A binder for this site has to solve two chemical problems at once. The target, a metal-dependent transcriptional regulator from Bacillota, presents helices on which greasy side chains sit close to charged ones, beside a glycine-rich loop. The greasy groups need covering, while any polar group buried along the way needs a partner to replace the water it loses.

The target sequence: MGKYTKAEEDYLEAIYMLGGADGGVQSVAVSVKLGVSKPAVNMATNDLAKKGLIEKQRYGDLTLTKEGRAVAEEVYARHTLLKQLLIYIGVSEETAENDCCKIEHTLSAETVEKLRGLKEKLGF

The starting binder, a nanobody: QVQLQESGGGLVQAGGSLRLSCAVSGIISSDYYAYWYRQAPGKQRELVAIILSDGRIWYADSAKGRFTISRDNTKNTVYLQMDNLKPEDTAVYYCNAIYDPRNYWGQGTQVTVSS

Folding the sequences together gives this model.
């Protein structure tokens, strides 16, 4: 259940999408991807590191811990599912990306699982 | 399988230009992020430029105004145009692709800038 904030999940997902599960991610890449300042990235990643969700490697690279990766993978899977469903019903890719980012943190686990089942029934 | 092959390196006089290419195979779409890194002898690898799948671009301060990252999706190739080269640009240049969440590296191409 919602153990981490939307912002924390967004950062973990971004680091994951940038390859942080299998290699270091530069904080500037996170800044570019999320459209936030480098100081904001530094503050957020320091907090995530204190929570044991990422490690700050030598030379400033960011990597996900086991726990951080688990959170990121769940958020990423939810993001992907919602985006695919929105595209299936005719939503443009850009609108689907924006909308799934808004709703992926708010849905209950039950709703997500029912939507996953719907996607399976639809065969896409 | 995903493979990245850099080319276009070589020896050039200071003030000259080179265009590096990174041919990406095994990723059919253009929805990957591409990076150029460089590593000079005895130095740590440094990020030079980023191009995201949606076209957003970033340059390191050392590259701004002299280097241009671009991509040609029809050839599935990423480029680094390097102008007004300086001896301190001498390094092995690496292409890196993120086809989320996976991370792929090329073998590198040597750039040597003589004064």
């Amino acid at each position: 259940m919602g153990k981490y904030t939307k912002a924390e999940e967004d950062y973990l997902e971004a680091i994951y999408m940038l390859g942080g599960a299998d290699g270091g991610v530069q904080s500037v890449a996170v800044s570019v991807k999320l459209g936030v300042s480098k100081p904001a990235v530094n503050m957020a990643t320091n907090d995530l590191a204190k929570k044991g969700l990422i490690e700050k490697q030598r030379y400033g690279d960011l990597t996900l811990t086991k726990e951080g990766r688990a959170v990121a993978e769940e958020v990423y899977a939810r993001h992907t599912l919602l985006k695919q469903l929105l595209i299936y019903i005719g939503v443009s890719e850009e609108t689907a990306e924006n909308d799934c980012c808004k709703i992926e943190h708010t849905l209950s686990a039950e709703t997500v699982e029912k939507l996953r089942g719907l996607k399976e029934k639809l065969g896409f | 399988q995903v493979q990245l092959q850099e080319s276009g390196g070589g020896l050039v006089q200071a003030g000259g230009s080179l265009r590096l290419s990174c041919a990406v195979s095994g990723i059919i779409s253009s929805d990957y992020y591409a990076y150029w890194y460089r590593q000079a002898p005895g130095k740590q690898r440094e990020l030079v430029a980023i191009i995201l799948s949606d076209g957003r671009i970033w340059y390191a301060d050392s590259a701004k105004g002299r280097f241009t990252i671009s991509r040609d999706n029809t050839k599935n190739t990423v480029y680094l145009q390097m102008d007004n080269l300086k001896p301190e640009d001498t390094a092995v240049y690496y292409c890196n692709a993120i086809y989320d969440p996976r991370n792929y590296w090329g073998q590198g191409t040597q750039v040597t800038v003589s004064s």

All structures and binding outcomes here come from computation, with nothing measured at the bench. Residues are numbered sequentially along each chain, without an antibody numbering scheme. Each step alters the binder and is compared with the current lead, initially the starting design.

## Step 1: Position 58

Q: With Trp58 to Val, is predicted binding tightened or loosened?

A: Loosened, and sharply. In the lead, this CDR2 tryptophan rests against the target's Val28 and Val32. The variant cannot be placed reliably on the target, so it is unclear whether lost contact or valine's own branched shape is responsible.

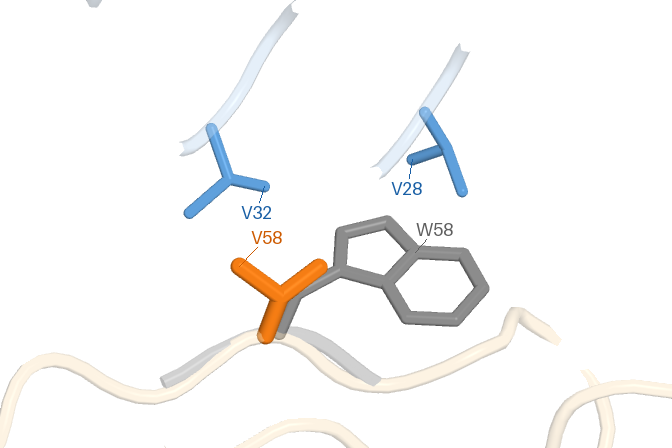
Trp58 to Val, overlaid on the earlier pose near target Val28 and Val32, with the old side chain gray, the new one orange and target residues blue. Each close-up shows one of several predicted models, with close polar atoms joined by dashes; the text follows the consensus of the predictions, so the two can differ.

## Step 2: Positions 33, 35, 100 and 103

Q: Do Tyr33 to Glu, Tyr35 to Lys, Asp100 to Glu and Asn103 to Glu do anything to predicted binding?

A: Yes, they weaken it greatly. The CDR1 tyrosines normally cover the target's Leu18 and Ala29, while in CDR3, Asp100 hydrogen-bonds to target Tyr76 and Asn103 meets target Asp22. No dependable binding mode remains. Burying new charges may be costly, but no one change can be blamed.

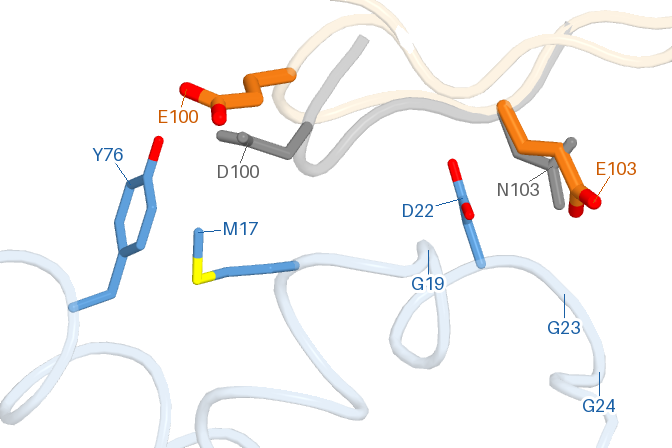
Asp100 to Glu and Asn103 to Glu, overlaid on the earlier pose near target Met17, Asp22 and Tyr76.

## Step 3: Position 103

Q: Quick check on Asn103 to Glu alone: predicted gain, loss, or wash?

A: A large loss. The neutral asparagine lies against the target's Asp22, so glutamate would bring two negative charges together. Repulsion is a plausible cause, though the variant's position is too uncertain to confirm it.

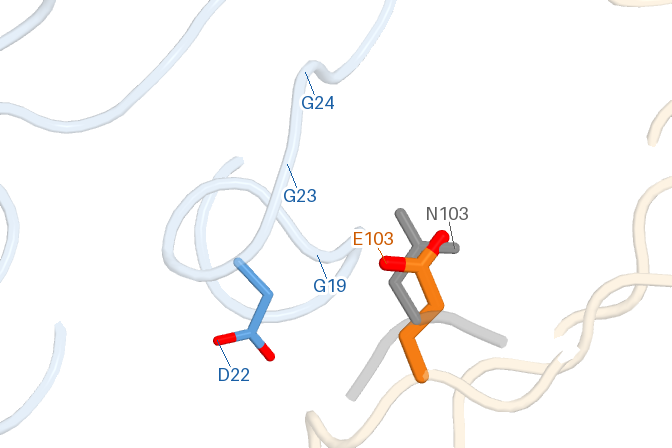
Asn103 to Glu beside target Gly19, Asp22, Gly23 and Gly24.

## Step 4: Positions 35, 52, 102 and 103

Q: What are Tyr35 to Glu, Leu52 to Ile, Arg102 to Lys and Asn103 to Val expected to do to the interaction?

A: They loosen it severely. Tyr35 and Leu52 sit on the target's Ala29 and Val32, while Asn103 and, marginally, Arg102 reach its Asp22. The variant finds no convincing fit. Glutamate looks ill suited to a nonpolar contact, although its effect is not isolated.

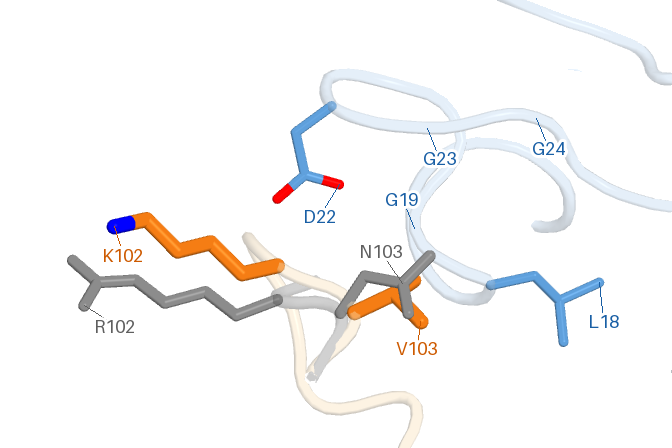
Asn103 to Val and Arg102 to Lys, overlaid on the earlier pose near target Leu18 and Asp22.

## Step 5: Position 33

Q: Does Tyr33 to Asp tighten or loosen modelled binding?

A: It loosens it, by the look of it. Tyrosine covers the target's Leu18 and hydrogen-bonds to its Lys33. Aspartate could in principle pair with that lysine, but no trustworthy complex emerges. A short, charged side chain is probably a poor neighbor for the leucine.

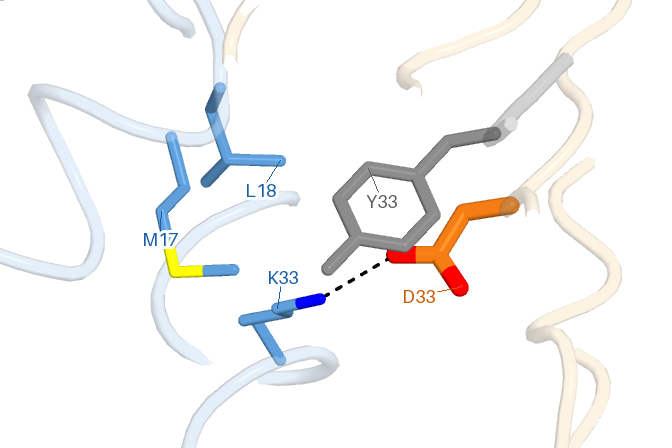
Tyr33 to Asp near target Met17, Leu18 and Lys33.

## Step 6: Positions 35, 52, 100 and 101

Q: Do Tyr35 to Trp, Leu52 to Glu, Asp100 to Met and Pro101 to Lys affect predicted binding at all?

A: Yes, they weaken it heavily. The original residues touch the target's Ala29, Val32, Met17 and Tyr16, respectively. The variant aims charges at two of these nonpolar spots, which may hurt, but its placement is too doubtful to say more.

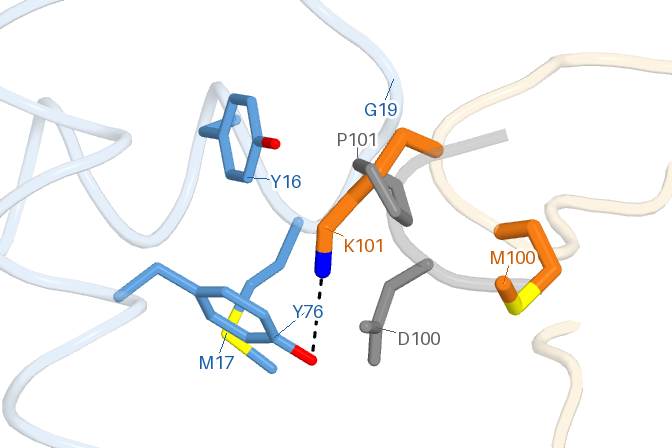
Pro101 to Lys and Asp100 to Met near target Tyr16, Met17 and Tyr76.

## Step 7: Position 52

Q: Is Leu52 to Thr a predicted gain, loss, or wash?

A: A large loss. This CDR2 leucine makes a hydrophobic contact with the target's Val32, and with threonine the binder has no clear resting place. Being shorter and partly polar, threonine likely covers the valine poorly.

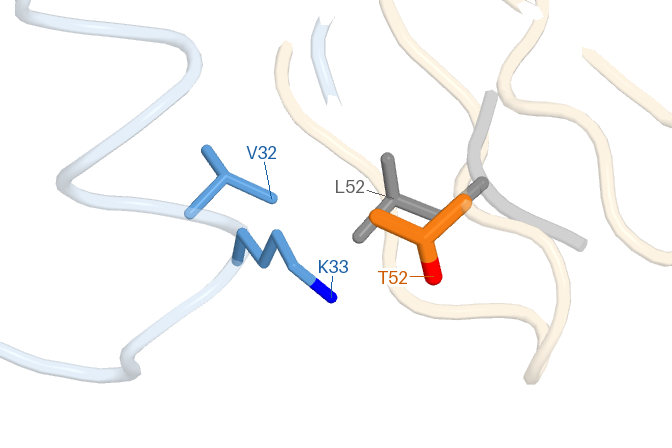
Leu52 to Thr beside target Val32 and Lys33.

## Step 8: Position 98

Q: What does Ile98 to Arg do to the modelled interaction?

A: It loosens it. From CDR3, Ile98 joins the binder's Tyr33 against the target's Leu18. The arginine variant cannot be positioned with confidence, presumably because a long, charged side chain is unwelcome in this greasy cluster.

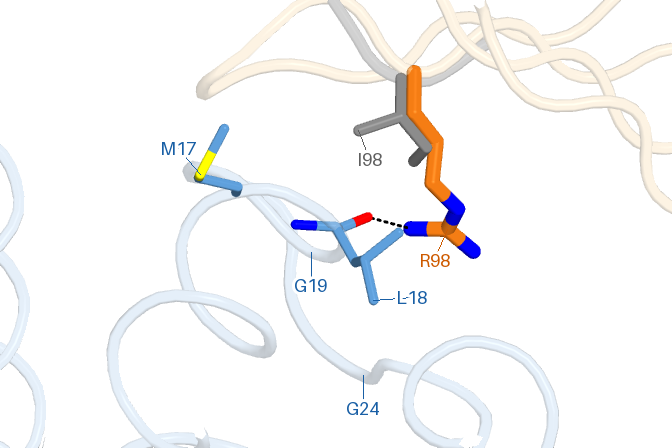
Ile98 to Arg near target Met17, Leu18, Gly19 and Gly24.

## Step 9: Positions 33, 56, 58 and 98

Q: With Tyr33 to Leu, Arg56 to Tyr, Trp58 to Met and Ile98 to Met, is predicted binding tightened or loosened?

A: Loosened, by a lot. Arg56 normally donates hydrogen bonds to the backbone of target Val32 and Lys33, which tyrosine would struggle to copy. The other changes reshape contacts with target Leu18, Val28 and Val32. With no settled complex, their shares are unknown.

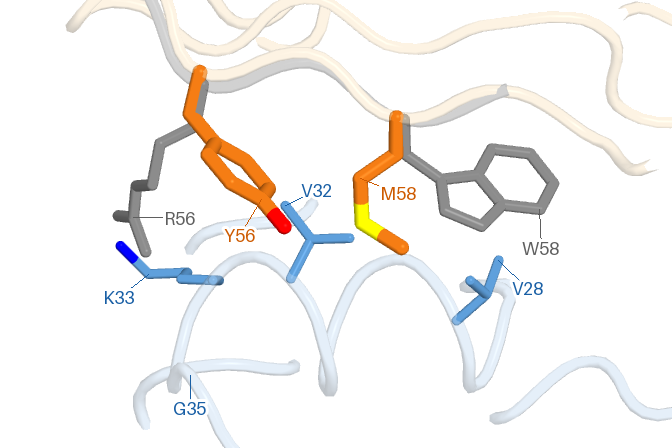
Arg56 to Tyr and Trp58 to Met, overlaid on the earlier pose near target Val28, Val32 and Lys33.

## Step 10: Positions 56, 100, 101 and 103

Q: Do Arg56 to Phe, Asp100 to Val, Pro101 to Leu and Asn103 to Arg do anything to computed binding?

A: Yes, they weaken it drastically, leaving no reliable binding mode. Phenylalanine and valine cannot supply the hydrogen bonds that Arg56 makes to the target's backbone and Asp100 to its Tyr76. Contacts with target Tyr16 and Asp22 are altered too, so the cause stays open.

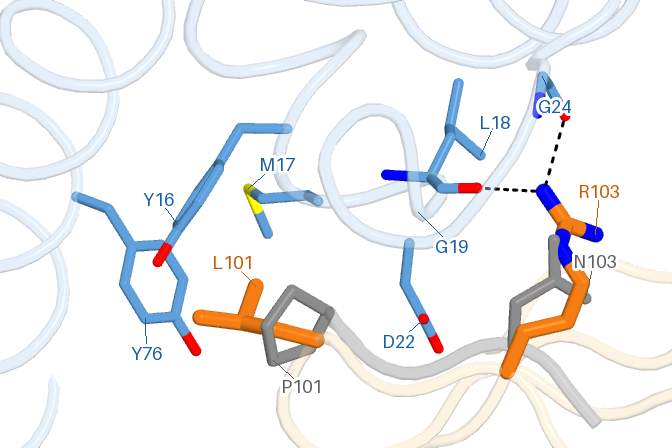
Pro101 to Leu and Asn103 to Arg near target Tyr16, Asp22 and Tyr76.

## Step 11: Position 101

Q: And Pro101 to Asn: predicted gain, loss, or wash?

A: A large gain. Proline touches the target's Tyr16, whereas asparagine lies against both Tyr16 and Tyr76. Meanwhile the binder's Asp100 gives up its contact with target Met17 and its hydrogen bond to Tyr76, so those appear dispensable. Removing proline's rigid ring may let CDR3 settle against the tyrosine pair. This becomes the current lead.

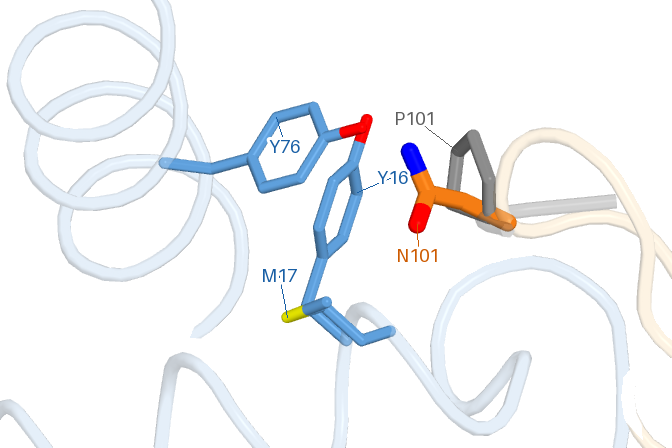
Pro101 to Asn beside target Tyr16, Met17 and Tyr76.

## Step 12: Position 58

Q: What is Trp58 to Gly expected to do to the interaction?

A: Nothing notable; it holds. Glycine loses the target's Val28 and only grazes its Val32, but contacts shift elsewhere. The binder's Tyr33 reaches target Met17, and its Tyr35 and Asn101 hydrogen-bond to the target's backbone. In exchange, hydrogen bonds to target Lys33 and Asp22 go, as does the contact between Ile98 and target Leu18.

The tryptophan is thus not essential in this lead, and lost bulk alone may not explain step 1, which used a different background. The lead keeps Trp58.

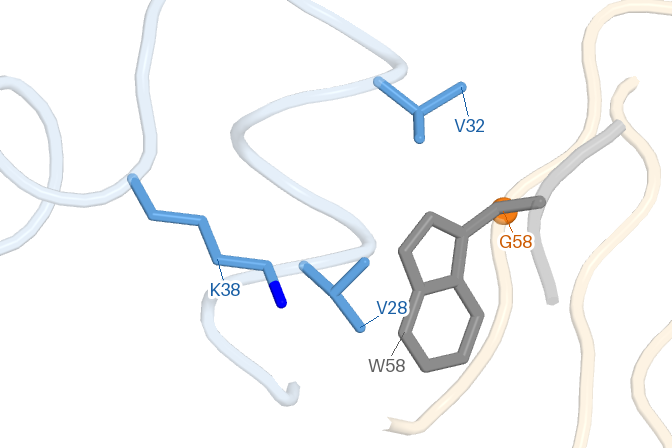
Trp58 to Gly near target Val28, Val32 and Lys38.

## Step 13: Positions 56, 58, 101 and 103

Q: With Arg56 to Asn, Trp58 to Tyr, Asn101 to Gly and Asn103 to Thr, is modelled binding tightened or loosened?

A: Loosened, considerably. Tyr58 still covers both target valines, but Asn56 loses arginine's hydrogen bonds to the target's backbone and Gly101 no longer rests on the tyrosine pair. Thr103 keeps its backbone hydrogen bond to target Asp22, without asparagine's side-chain one. Asp100 regains its bond to target Tyr76, which apparently cannot make up for these combined losses.

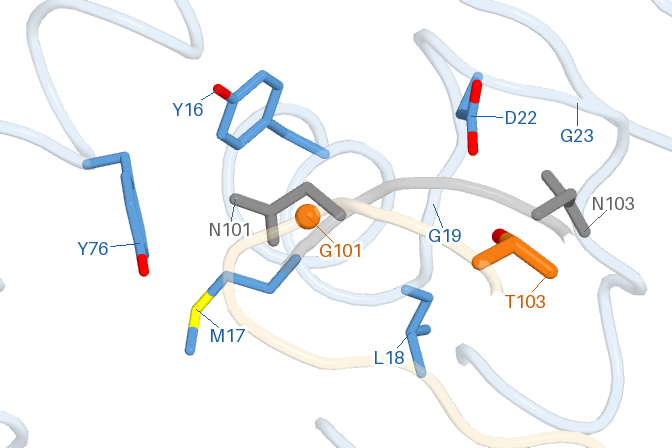
Asn101 to Gly and Asn103 to Thr near target Tyr16, Asp22 and Tyr76.

## Step 14: Position 35

Q: Does Tyr35 to Phe do anything to predicted binding?

A: Not really, it's neutral. Tyrosine rests on the target's Ala29, while phenylalanine just brushes Ala29 and Leu18. The hydroxyl seems to contribute little, and the lead keeps Tyr35.

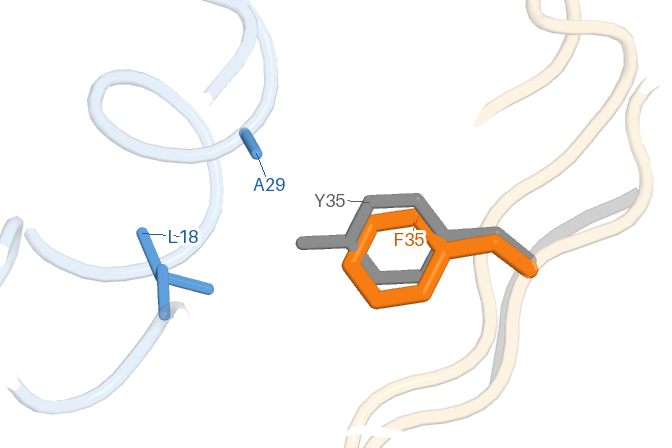
Tyr35 to Phe near target Leu18 and Ala29.

## Step 15: Position 35

Q: Quick check on Tyr35 to Trp: predicted gain, loss, or wash?

A: Loss. The bigger ring trades the target's Ala29 for its Leu18, and binding is predicted to suffer despite a new salt bridge between binder Arg102 and target Asp22. Given the phenylalanine result, a single ring probably fits this space better.

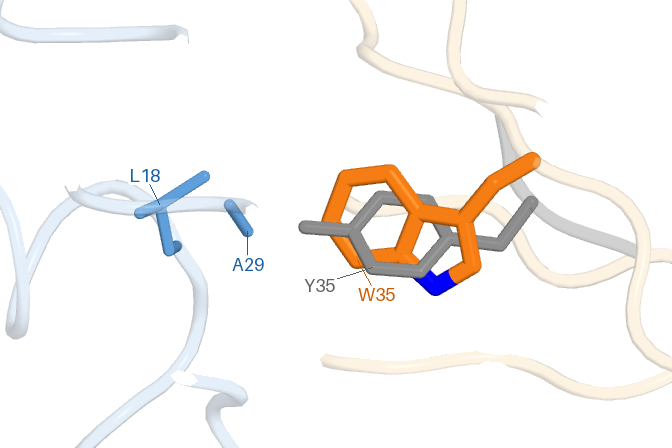
Tyr35 to Trp near target Leu18 and Ala29.

## Step 16: Positions 31, 33, 101 and 103

Q: What do Asp31 to Ile, Tyr33 to His, Asn101 to Leu and Asn103 to Gln do to the modelled interaction?

A: They tighten it. Asp31 has no lasting target contact, whereas isoleucine lies against the target's Glu93 and Glu97 and removes a negative charge near them. His33 stays on target Leu18 but lets go of Lys33, and Leu101 keeps both target tyrosines.

Gln103, one carbon longer than asparagine, hydrogen-bonds to the backbone of target Gly19, Gly23 and Gly24, while its own backbone still bonds to Asp22. Glycines leave their backbone accessible, which should suit an amide. The four changes share the credit and all enter the current lead.

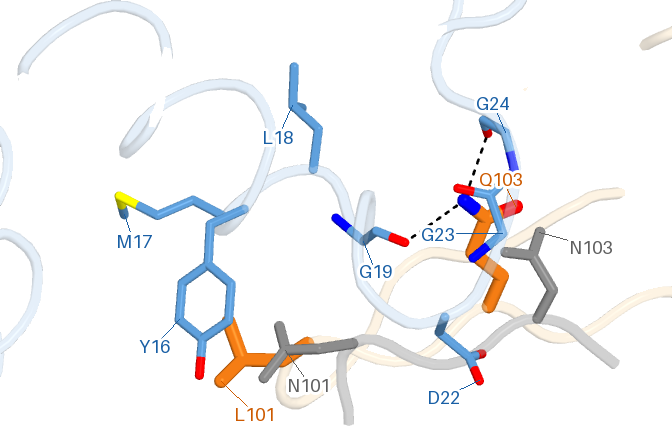
Asn103 to Gln and Asn101 to Leu near target Tyr16, Gly19, Asp22, Gly23 and Gly24.

## Step 17: Position 33

Q: With His33 to Phe, is predicted binding tightened or loosened?

A: Loosened, by the look of it. Phenylalanine keeps the target's Leu18 and adds its Ala29, and the binder's Tyr32 picks up target Met17 and Lys33. However, Ile31 slips off target Glu93. The larger ring may nudge CDR1 out of place, though the contacts offer no clear explanation.

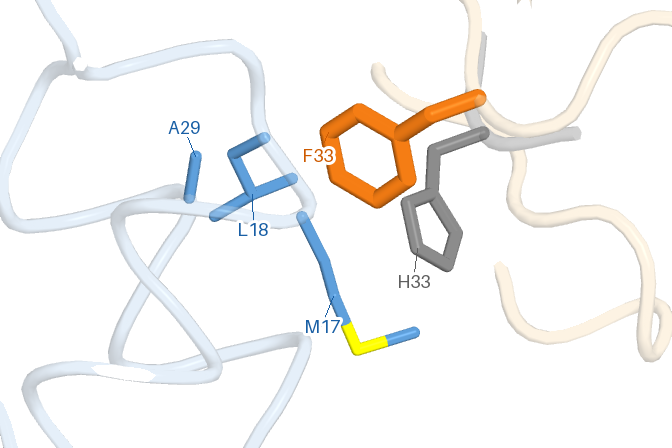
His33 to Phe near target Met17, Leu18 and Ala29.

## Step 18: Positions 52, 56, 102 and 103

Q: Do Leu52 to Val, Arg56 to Trp, Arg102 to Lys and Gln103 to Arg affect computed binding at all?

A: Yes, they weaken it greatly. In the lead, Leu52 and Arg56 hold the target's Val32 and Lys33, while Arg102 and Gln103 hold its Asp22 and the surrounding loop. The variant has no credible placement. Disturbing both sets of backbone hydrogen bonds together may be too much.

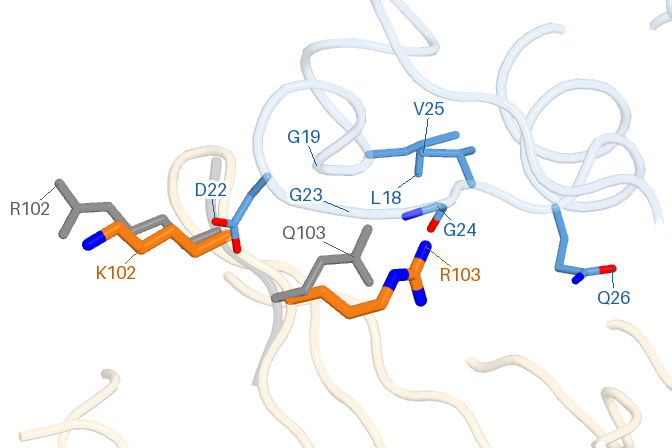
Gln103 to Arg and Arg102 to Lys, overlaid on the earlier pose near target Gly19, Asp22, Gly23 and Gly24.

## Step 19: Position 28

Q: Is Ile28 to Thr a predicted gain, loss, or wash?

A: Gain. Neither side chain makes steady contact with the target, and the one new contact is elsewhere, between binder Ile50 and target Val28. An indirect effect on CDR1 is possible, but the contacts do not establish one. This becomes the current lead.

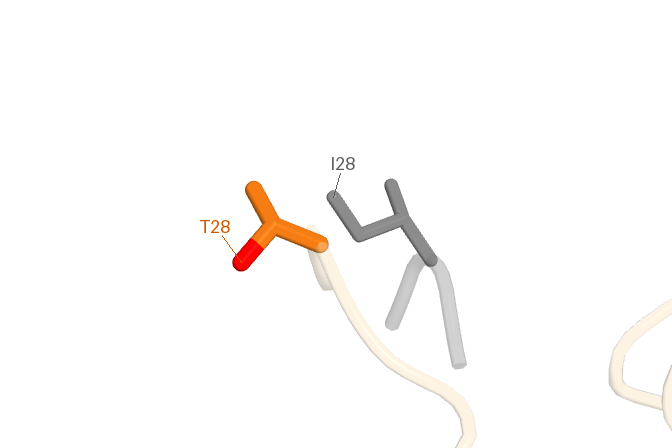
Ile28 to Thr, with no target residue close enough to draw.

## The resulting design

The best design overall: QVQLQESGGGLVQAGGSLRLSCAVSGITSSIYHAYWYRQAPGKQRELVAIILSDGRIWYADSAKGRFTISRDNTKNTVYLQMDNLKPEDTAVYYCNAIYDLRQYWGQGTQVTVSS

It carries Ile28 to Thr, Asp31 to Ile, Tyr33 to His, Pro101 to Leu (by way of Asn) and Asn103 to Gln. Its interface is modelled with confidence, and it is predicted to bind far better than the starting design.

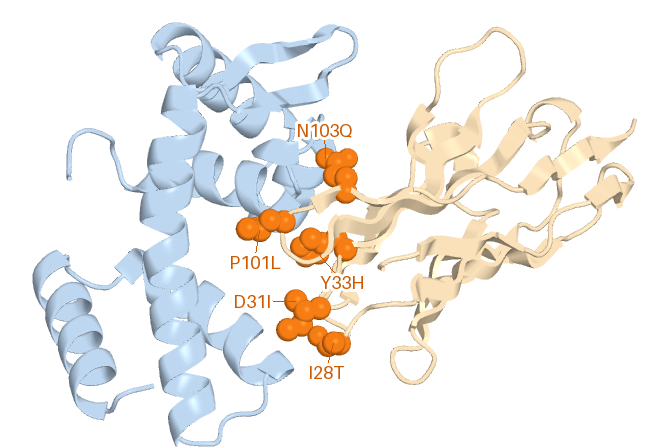
The whole final complex, with the target pale blue, the binder pale orange and side chains that differ from the start as orange spheres.

## What this target wants

The predictions favor a hydrophobic center: binder Leu52 on target Val32, Ile98 on target Leu18, and a single aromatic ring at position 35 near target Ala29. Binder position 33 also covers Leu18, and there histidine beats phenylalanine. Ile50 and Trp58 cover the target's valines, though the tryptophan can be spared in at least one background.

Around that center, they favor asparagine or leucine over proline at binder position 101, against target Tyr16 and Tyr76, and a neutral amide at 103 for the glycine-rich loop. Arg56 looks worth keeping for its hydrogen bonds to the target's backbone, though it was never changed alone. The best design also has Ile31 facing the target's glutamates and Thr28 away from the interface.

The predictions argue against a negative charge beside target Asp22 and charged side chains against target Leu18. On the binder, they also disfavor threonine at 52, tryptophan at 35 and valine at 58.